Side-chain replacements in a minibinder against YahA

The target was YahA: MIAKTILEQMGGHRFAAMTGSKNFIDLGIGLQMSLARNMTSANRLKVILDEVTDTYTMCFYRQSVTKNFGIKVKEIAKFEGVYFDMLQSIFTQVTGLYTRF

The starting binder was: EKLSPEEIKRAKKLLSMIEKIEEAIKKGELDPFDSEEVKLVLQKLFGDDPDALKVFTLLLDKGDEIKKRIKKALEKQ

Here is the predicted structure of the unmutated complex.
Amino acid sequence: MIAKTILEQMGGHRFAAMTGSKNFIDLGIGLQMSLARNMTSANRLKVILDEVTDTYTMCFYRQSVTKNFGIKVKEIAKFEGVYFDMLQSIFTQVTGLYTRF
Amino acid sequence: EKLSPEEIKRAKKLLSMIEKIEEAIKKGELDPFDSEEVKLVLQKLFGDDPDALKVFTLLLDKGDEIKKRIKKALEKQ
């Protein structure tokens, strides 16, 4: 499954424990998660597989409920063409949270 | 503060969606960590509403906070 593969490539259970990331959701072609408090305002990450290029798109964003009770989605950072071995380093670069010892 | 009729409608819809998802989880009809079950249940409850997954995600990490905000705002009307 693509979502499970992405999670393992990010460090699996150790990733979740170290970063506080939670609420992992299988998107079919990707993985979504909720982020702990970090150095940005992002509270979500999507990692989506581009099957044509065999690379990932990482989208860090904030989802919130506005004063007028709408749902707002604001992109914070986006990385396209990401190879699997860069997922952890980009996560740390954006969030400031370390994924491994 | 006074909400417009449109804002009241959105607040009530958001509250209703949160409560329906919570009830499904409490009844054991939805395992929030089973992505296929989530897709099926959200489709059953809300059809193709583009906000369904967004509300589900809000519930998982800020549901109590959001419900309190909505209820407080509606009580002032």

Nothing was measured in a laboratory, and both the structures and the effect of each replacement were computed predictions.

The first variant changed binder Ser35 to Glu and Leu58 to Pro, and the predicted result was a large loss of binding. Ser35, in helix 2, had hydrogen-bonded to target Asp26, while Leu58, in helix 3, had rested against target Val65 and Ile71. The variant could not be placed reliably on the target. Proline tends to break helices and was the likelier cause, but a glutamate near Asp26 might also have been repelled.

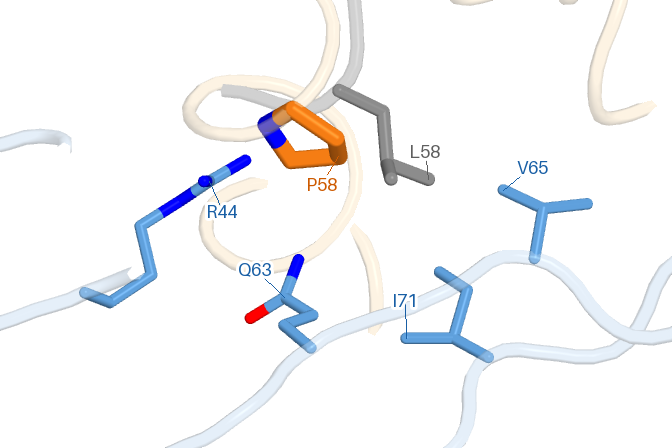
Binder Leu58 to Pro beside target Arg44, Gln63, Val65 and Ile71, with the old side chain gray, the new one orange and the target residues blue. In every panel, a dashed line is a polar contact in that particular model; the text follows the consensus of the predictions, so the two can differ.

Replacing Asp61 with Arg and Ala73 with Arg, again in the starting design, was a large loss for predicted binding. Asp61, in helix 3, had formed a salt bridge with target Arg44 and a hydrogen bond with target Ser34. Ala73, in helix 4, had touched target Phe69. No dependable complex emerged. One arginine may have met a like charge and the other crowded an aromatic ring, but their effects were not separated.

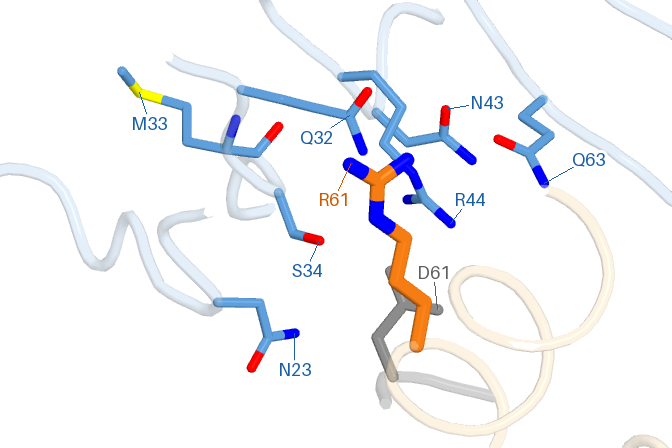
Binder Asp61 to Arg, overlaid on the earlier design's pose, near target Asn23, Ser34 and Arg44.

Per the model, binding after Asp34 to Asn and Thr57 to Ser moved sharply upward from the starting design. In helix 3, Thr57 had hydrogen-bonded to target Gln32 and leaned on target Arg44, whereas Ser57 hydrogen-bonded to both. Loop residue Asp34 had lacked a stable partner, and Asn34 just grazed target Asp26. Nearby, binder Pro32 gained contact with target Ile25 and a backbone hydrogen bond to Asp26, and binder Phe33 met target Phe24. Removing a negative charge may have let the loop approach Asp26, although neither replacement could be credited alone. Both were carried forward.

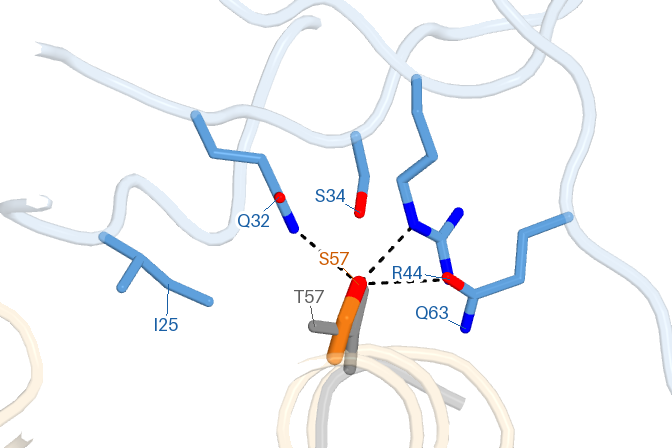
Binder Thr57 to Ser among target Ile25, Gln32, Ser34, Arg44 and Gln63.

With Leu60 to Val applied to this new best design, binding was predicted to be greatly reduced. Leu60, in helix 3, had lain against target Asn23 and Ile25, with a backbone hydrogen bond to Asn23. Valine kept only the packing against Asn23, and the new contacts of binder Pro32 and Phe33 disappeared. The shorter side chain probably could not reach Ile25.

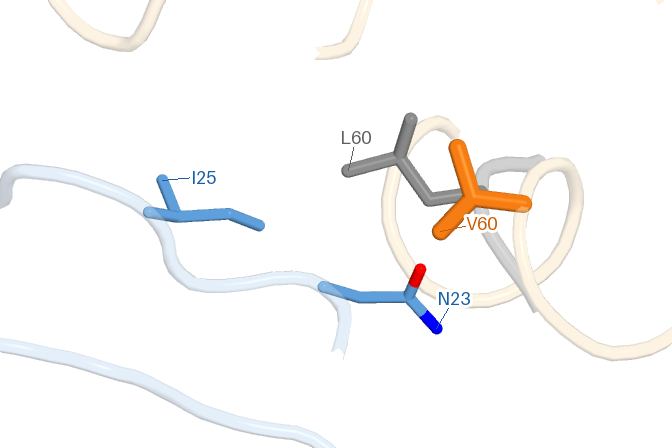
Binder Leu60 to Val beside target Asn23 and Ile25.

When the best design so far took on Val38 to Lys and Ile70 to Trp, the computed result was a severe loss of binding. Val38, in helix 2, had brushed target Asp26, and Ile70, in helix 4, had pressed against target Phe69. The variant had no trustworthy placement. Tryptophan may have been too bulky beside Phe69, though the lysine could have contributed.

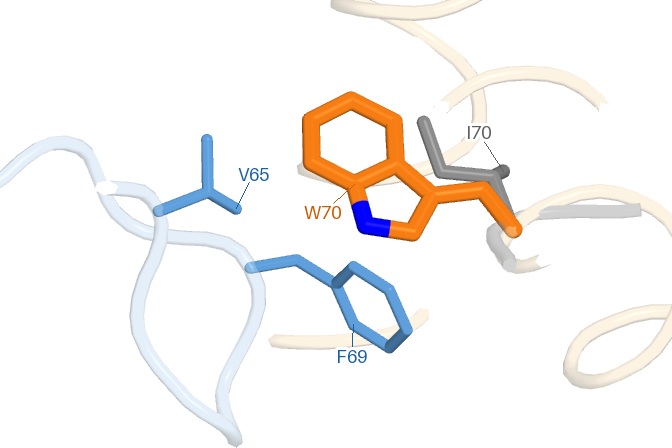
Binder Ile70 to Trp, overlaid on the earlier design's pose, with target Val65 and Phe69.

The pair Lys39 to Tyr and Leu58 to Lys was a heavy loss for modelled binding. Lys39, in helix 2, had made no lasting contact, whereas Leu58 had covered target Val65 and Ile71. The binder's position again became uncertain. Putting a charge against those two nonpolar side chains was the more plausible cause, though it was not tested alone.

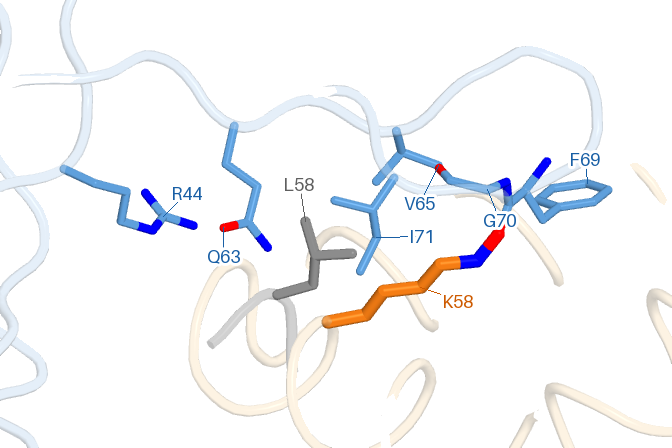
Binder Leu58 to Lys near target Gln63, Val65, Phe69 and Ile71.

After Lys39 to Arg and Arg69 to Lys, predicted binding moved downward relative to the best design so far. Arg39 gained a contact with target Leu27. In helix 4, however, Arg69 had hydrogen-bonded to the backbone of target Val65 and Thr66, and Lys69 held neither. The contacts of binder Pro32 and Phe33 were also lost. Arginine's broad guanidinium group can span neighboring carbonyls, which lysine's single amino group probably did less well.

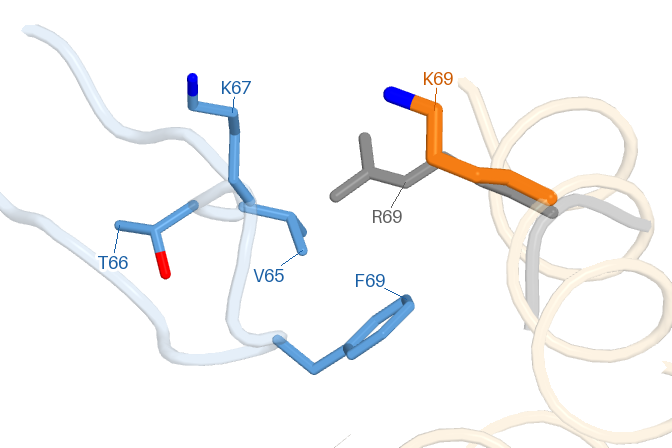
Binder Arg69 to Lys beside target Val65, Thr66, Lys67 and Phe69.

With Pro32 to Asn and Phe33 to Lys in the loop before helix 2, binding was expected to be much reduced. Pro32 had engaged target Ile25 and the backbone of Asp26, and Phe33 had lain against target Phe24. Neither new residue kept a stable contact. The loop had given up both a rigid residue and a hydrophobic one, and either might have mattered.

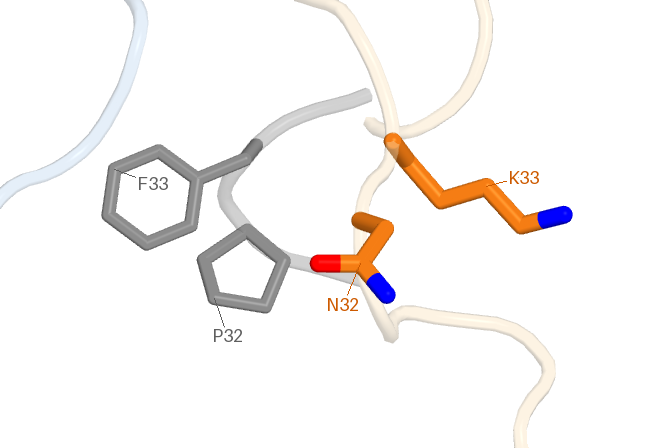
Binder Pro32 to Asn and Phe33 to Lys, with the old binder overlaid on the new pose and no target residue near enough to draw.

When the binder took on Leu59 to Val, the predicted result was an improvement in binding. Neither residue at this helix 3 position touched the target consistently, so direct contacts did not explain the gain. Elsewhere, binder Phe33 reached target Ala3 and Lys4 and binder Val38 met target Ile25, while binder Ser57 lost its backbone hydrogen bond to target Arg44. Valine may have adjusted the packing within the binder. The replacement was kept.

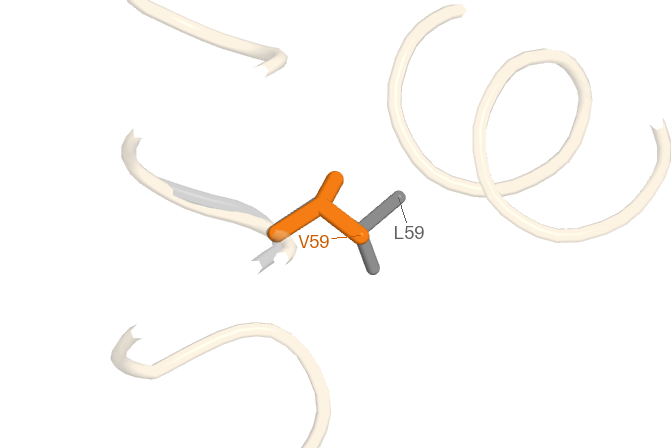
Binder Leu59 to Val, with no target residue near enough to draw.

Adding Phe33 to Met and Ser35 to Gly was a gain for computed binding. Phe33 had touched target Ala3, Lys4, Phe24, Asp26 and Leu31, whereas Met33 settled on Phe24, Ile25 and Leu31. Ser35 had rested against Asp26, and Gly35 hydrogen-bonded to it through the backbone. Binder Leu14 lost contact with target Val65. Flexible methionine may have fitted the nonpolar patch better, or glycine may have allowed a closer approach. Both became part of the best design so far.

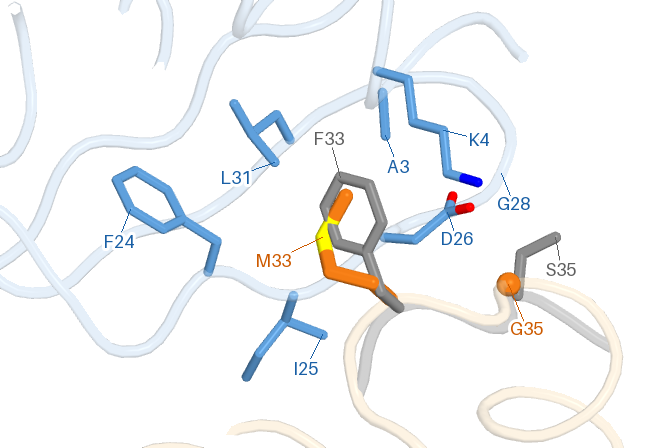
Binder Phe33 to Met and Ser35 to Gly near target Phe24, Ile25, Asp26 and Leu31.

Per the model, binding after Leu53 to Asn and Leu60 to Asn moved downward. Both helix 3 leucines had touched target Ile25, and neither asparagine did. Asn53 only skimmed target Leu27, another partner of Leu53, while Asn60 retained the contacts with target Asn23. Binder Val38 also left Ile25. Asparagine is close to leucine in size, so its polarity probably suited this hydrophobic surface poorly.

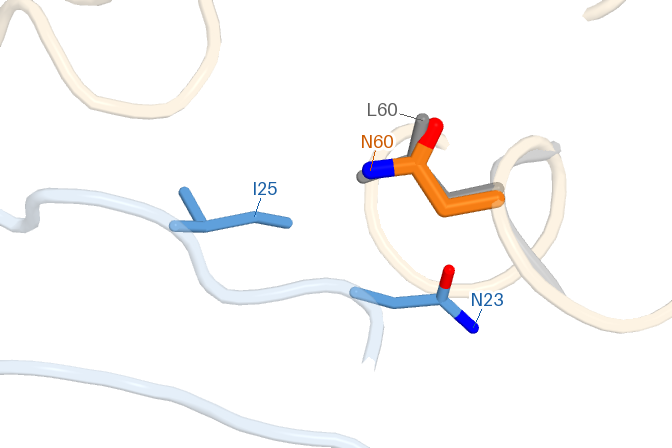
Binder Leu60 to Asn beside target Asn23 and Ile25.

With Glu7 to Asp applied in helix 1, predicted binding was roughly maintained. Both side chains lay against target Asn68, suggesting that this contact did not need glutamate's extra length. The best design so far retained Glu7.

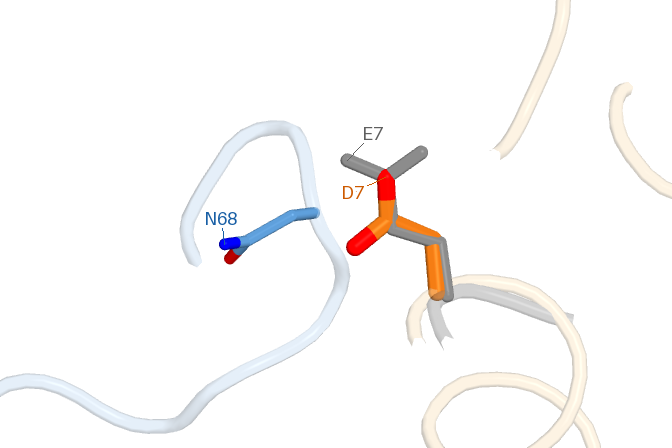
Binder Glu7 to Asp beside target Asn68.

When the binder took on Ser57 to Glu and Leu58 to Ile, the result was essentially no change in modelled binding. Glu57 exchanged serine's hydrogen bonds to target Gln32 and Arg44 for a salt bridge with Arg44 and a hydrogen bond to target Tyr61, while lying against target Gln32 and Gln63. Leu58 had by now touched only target Val65, and Ile58 reached Ile71 as well. The new interactions apparently only balanced what was given up, and neither replacement was kept.

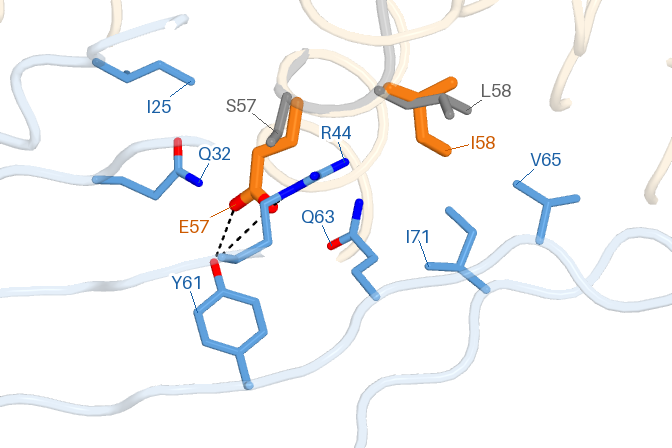
Binder Ser57 to Glu and Leu58 to Ile among target Gln32, Arg44, Tyr61, Val65 and Ile71.

The helix 3 pair Asp51 to Asn and Phe56 to Leu was about neutral for predicted binding. Position 51 still touched target Ile71 and position 56 still touched target Ile25, although binder Leu53 lost its contact with Ile25. The charge at position 51 seemed dispensable beside a nonpolar partner. The pair was not carried forward.

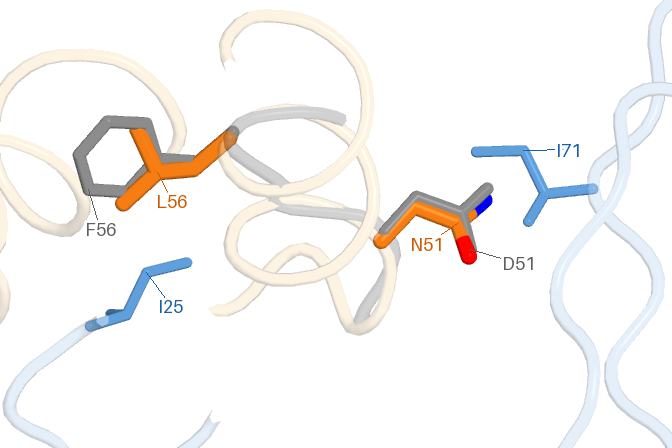
Binder Asp51 to Asn and Phe56 to Leu with target Ile25 and Ile71.

After Phe56 to Leu alone, computed binding moved neither clearly up nor down. Leucine preserved the contact with target Ile25, which evidently did not require an aromatic ring. Binder Leu53 again left Ile25, while binder Leu14 and Met33 picked up target Val65 and Asp26, respectively. Phe56 stayed.

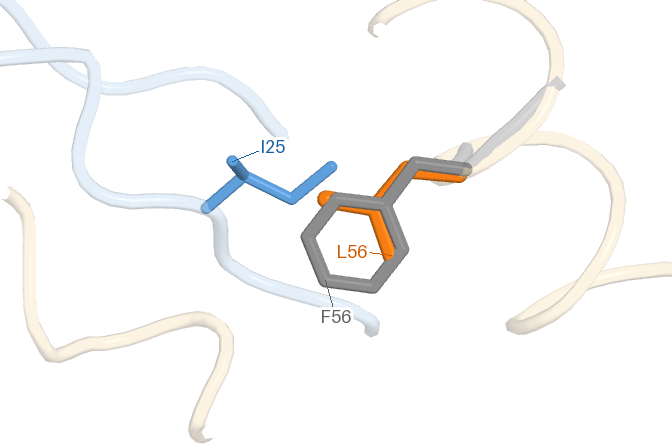
Binder Phe56 to Leu beside target Ile25.

With Ile70 to Lys applied, binding was predicted to be greatly reduced. Isoleucine had packed against target Phe69, but lysine found no stable partner. Binder Ile66 also parted from target Val65, and binder Leu60 lost its hydrogen bond to target Asn23. New hydrogen bonds from binder Asp61 to target Asn23 and Ser34 did not compensate. Made alone, this replacement suggested that Phe69 needed a nonpolar neighbor at position 70.

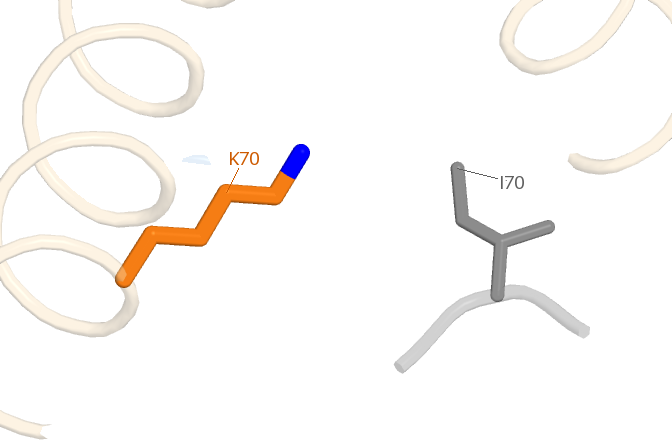
Binder Ile70 to Lys, with the old binder overlaid on the new pose and no target residue near enough to draw.

The best design overall combined Phe33 to Met, Asp34 to Asn, Ser35 to Gly, Thr57 to Ser and Leu59 to Val. It had a confidently modelled interface and was predicted to bind far better than the starting design. Its sequence was: EKLSPEEIKRAKKLLSMIEKIEEAIKKGELDPMNGEEVKLVLQKLFGDDPDALKVFSLVLDKGDEIKKRIKKALEKQ

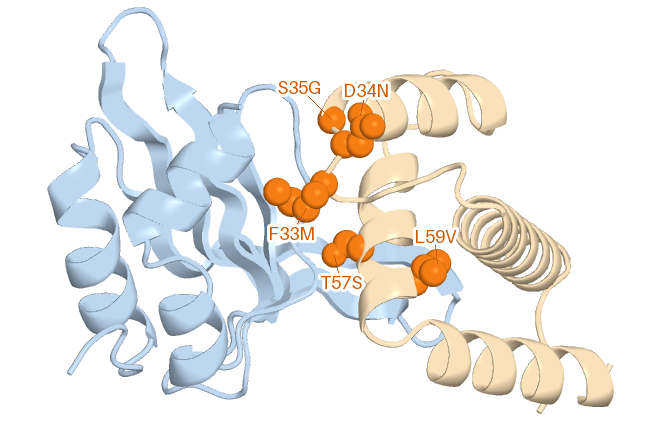
The final complex, with the target pale blue, the binder pale orange and the side chains that differ from the start as orange spheres.

The predictions favored a binder that covered two nonpolar areas of YahA. Around target Phe24, Ile25, Leu27 and Leu31, they favored binder Pro32, Met33, Val38, leucines at 53 and 60, and either phenylalanine or leucine at 56. Neutral Asn34 and small Gly35 suited the approach to target Asp26, although each arrived with another replacement, and Val59 appeared to help indirectly. Around target Val65, Phe69 and Ile71, they favored leucine or isoleucine at binder position 58 and isoleucine at 70, with Ile66 and Ala73 alongside.

The favored polar contacts came from a hydrogen-bonding serine or glutamate at binder position 57, an acidic Asp61 facing target Arg44, and binder Arg69 holding the target backbone. The predictions argued most directly against shortening Leu60 to valine or placing a lysine at 70. Paired replacements also counted against proline or lysine at 58, arginines at 61 and 73, tryptophan at 70, lysine at 69, and polar side chains over target Phe24 and Ile25.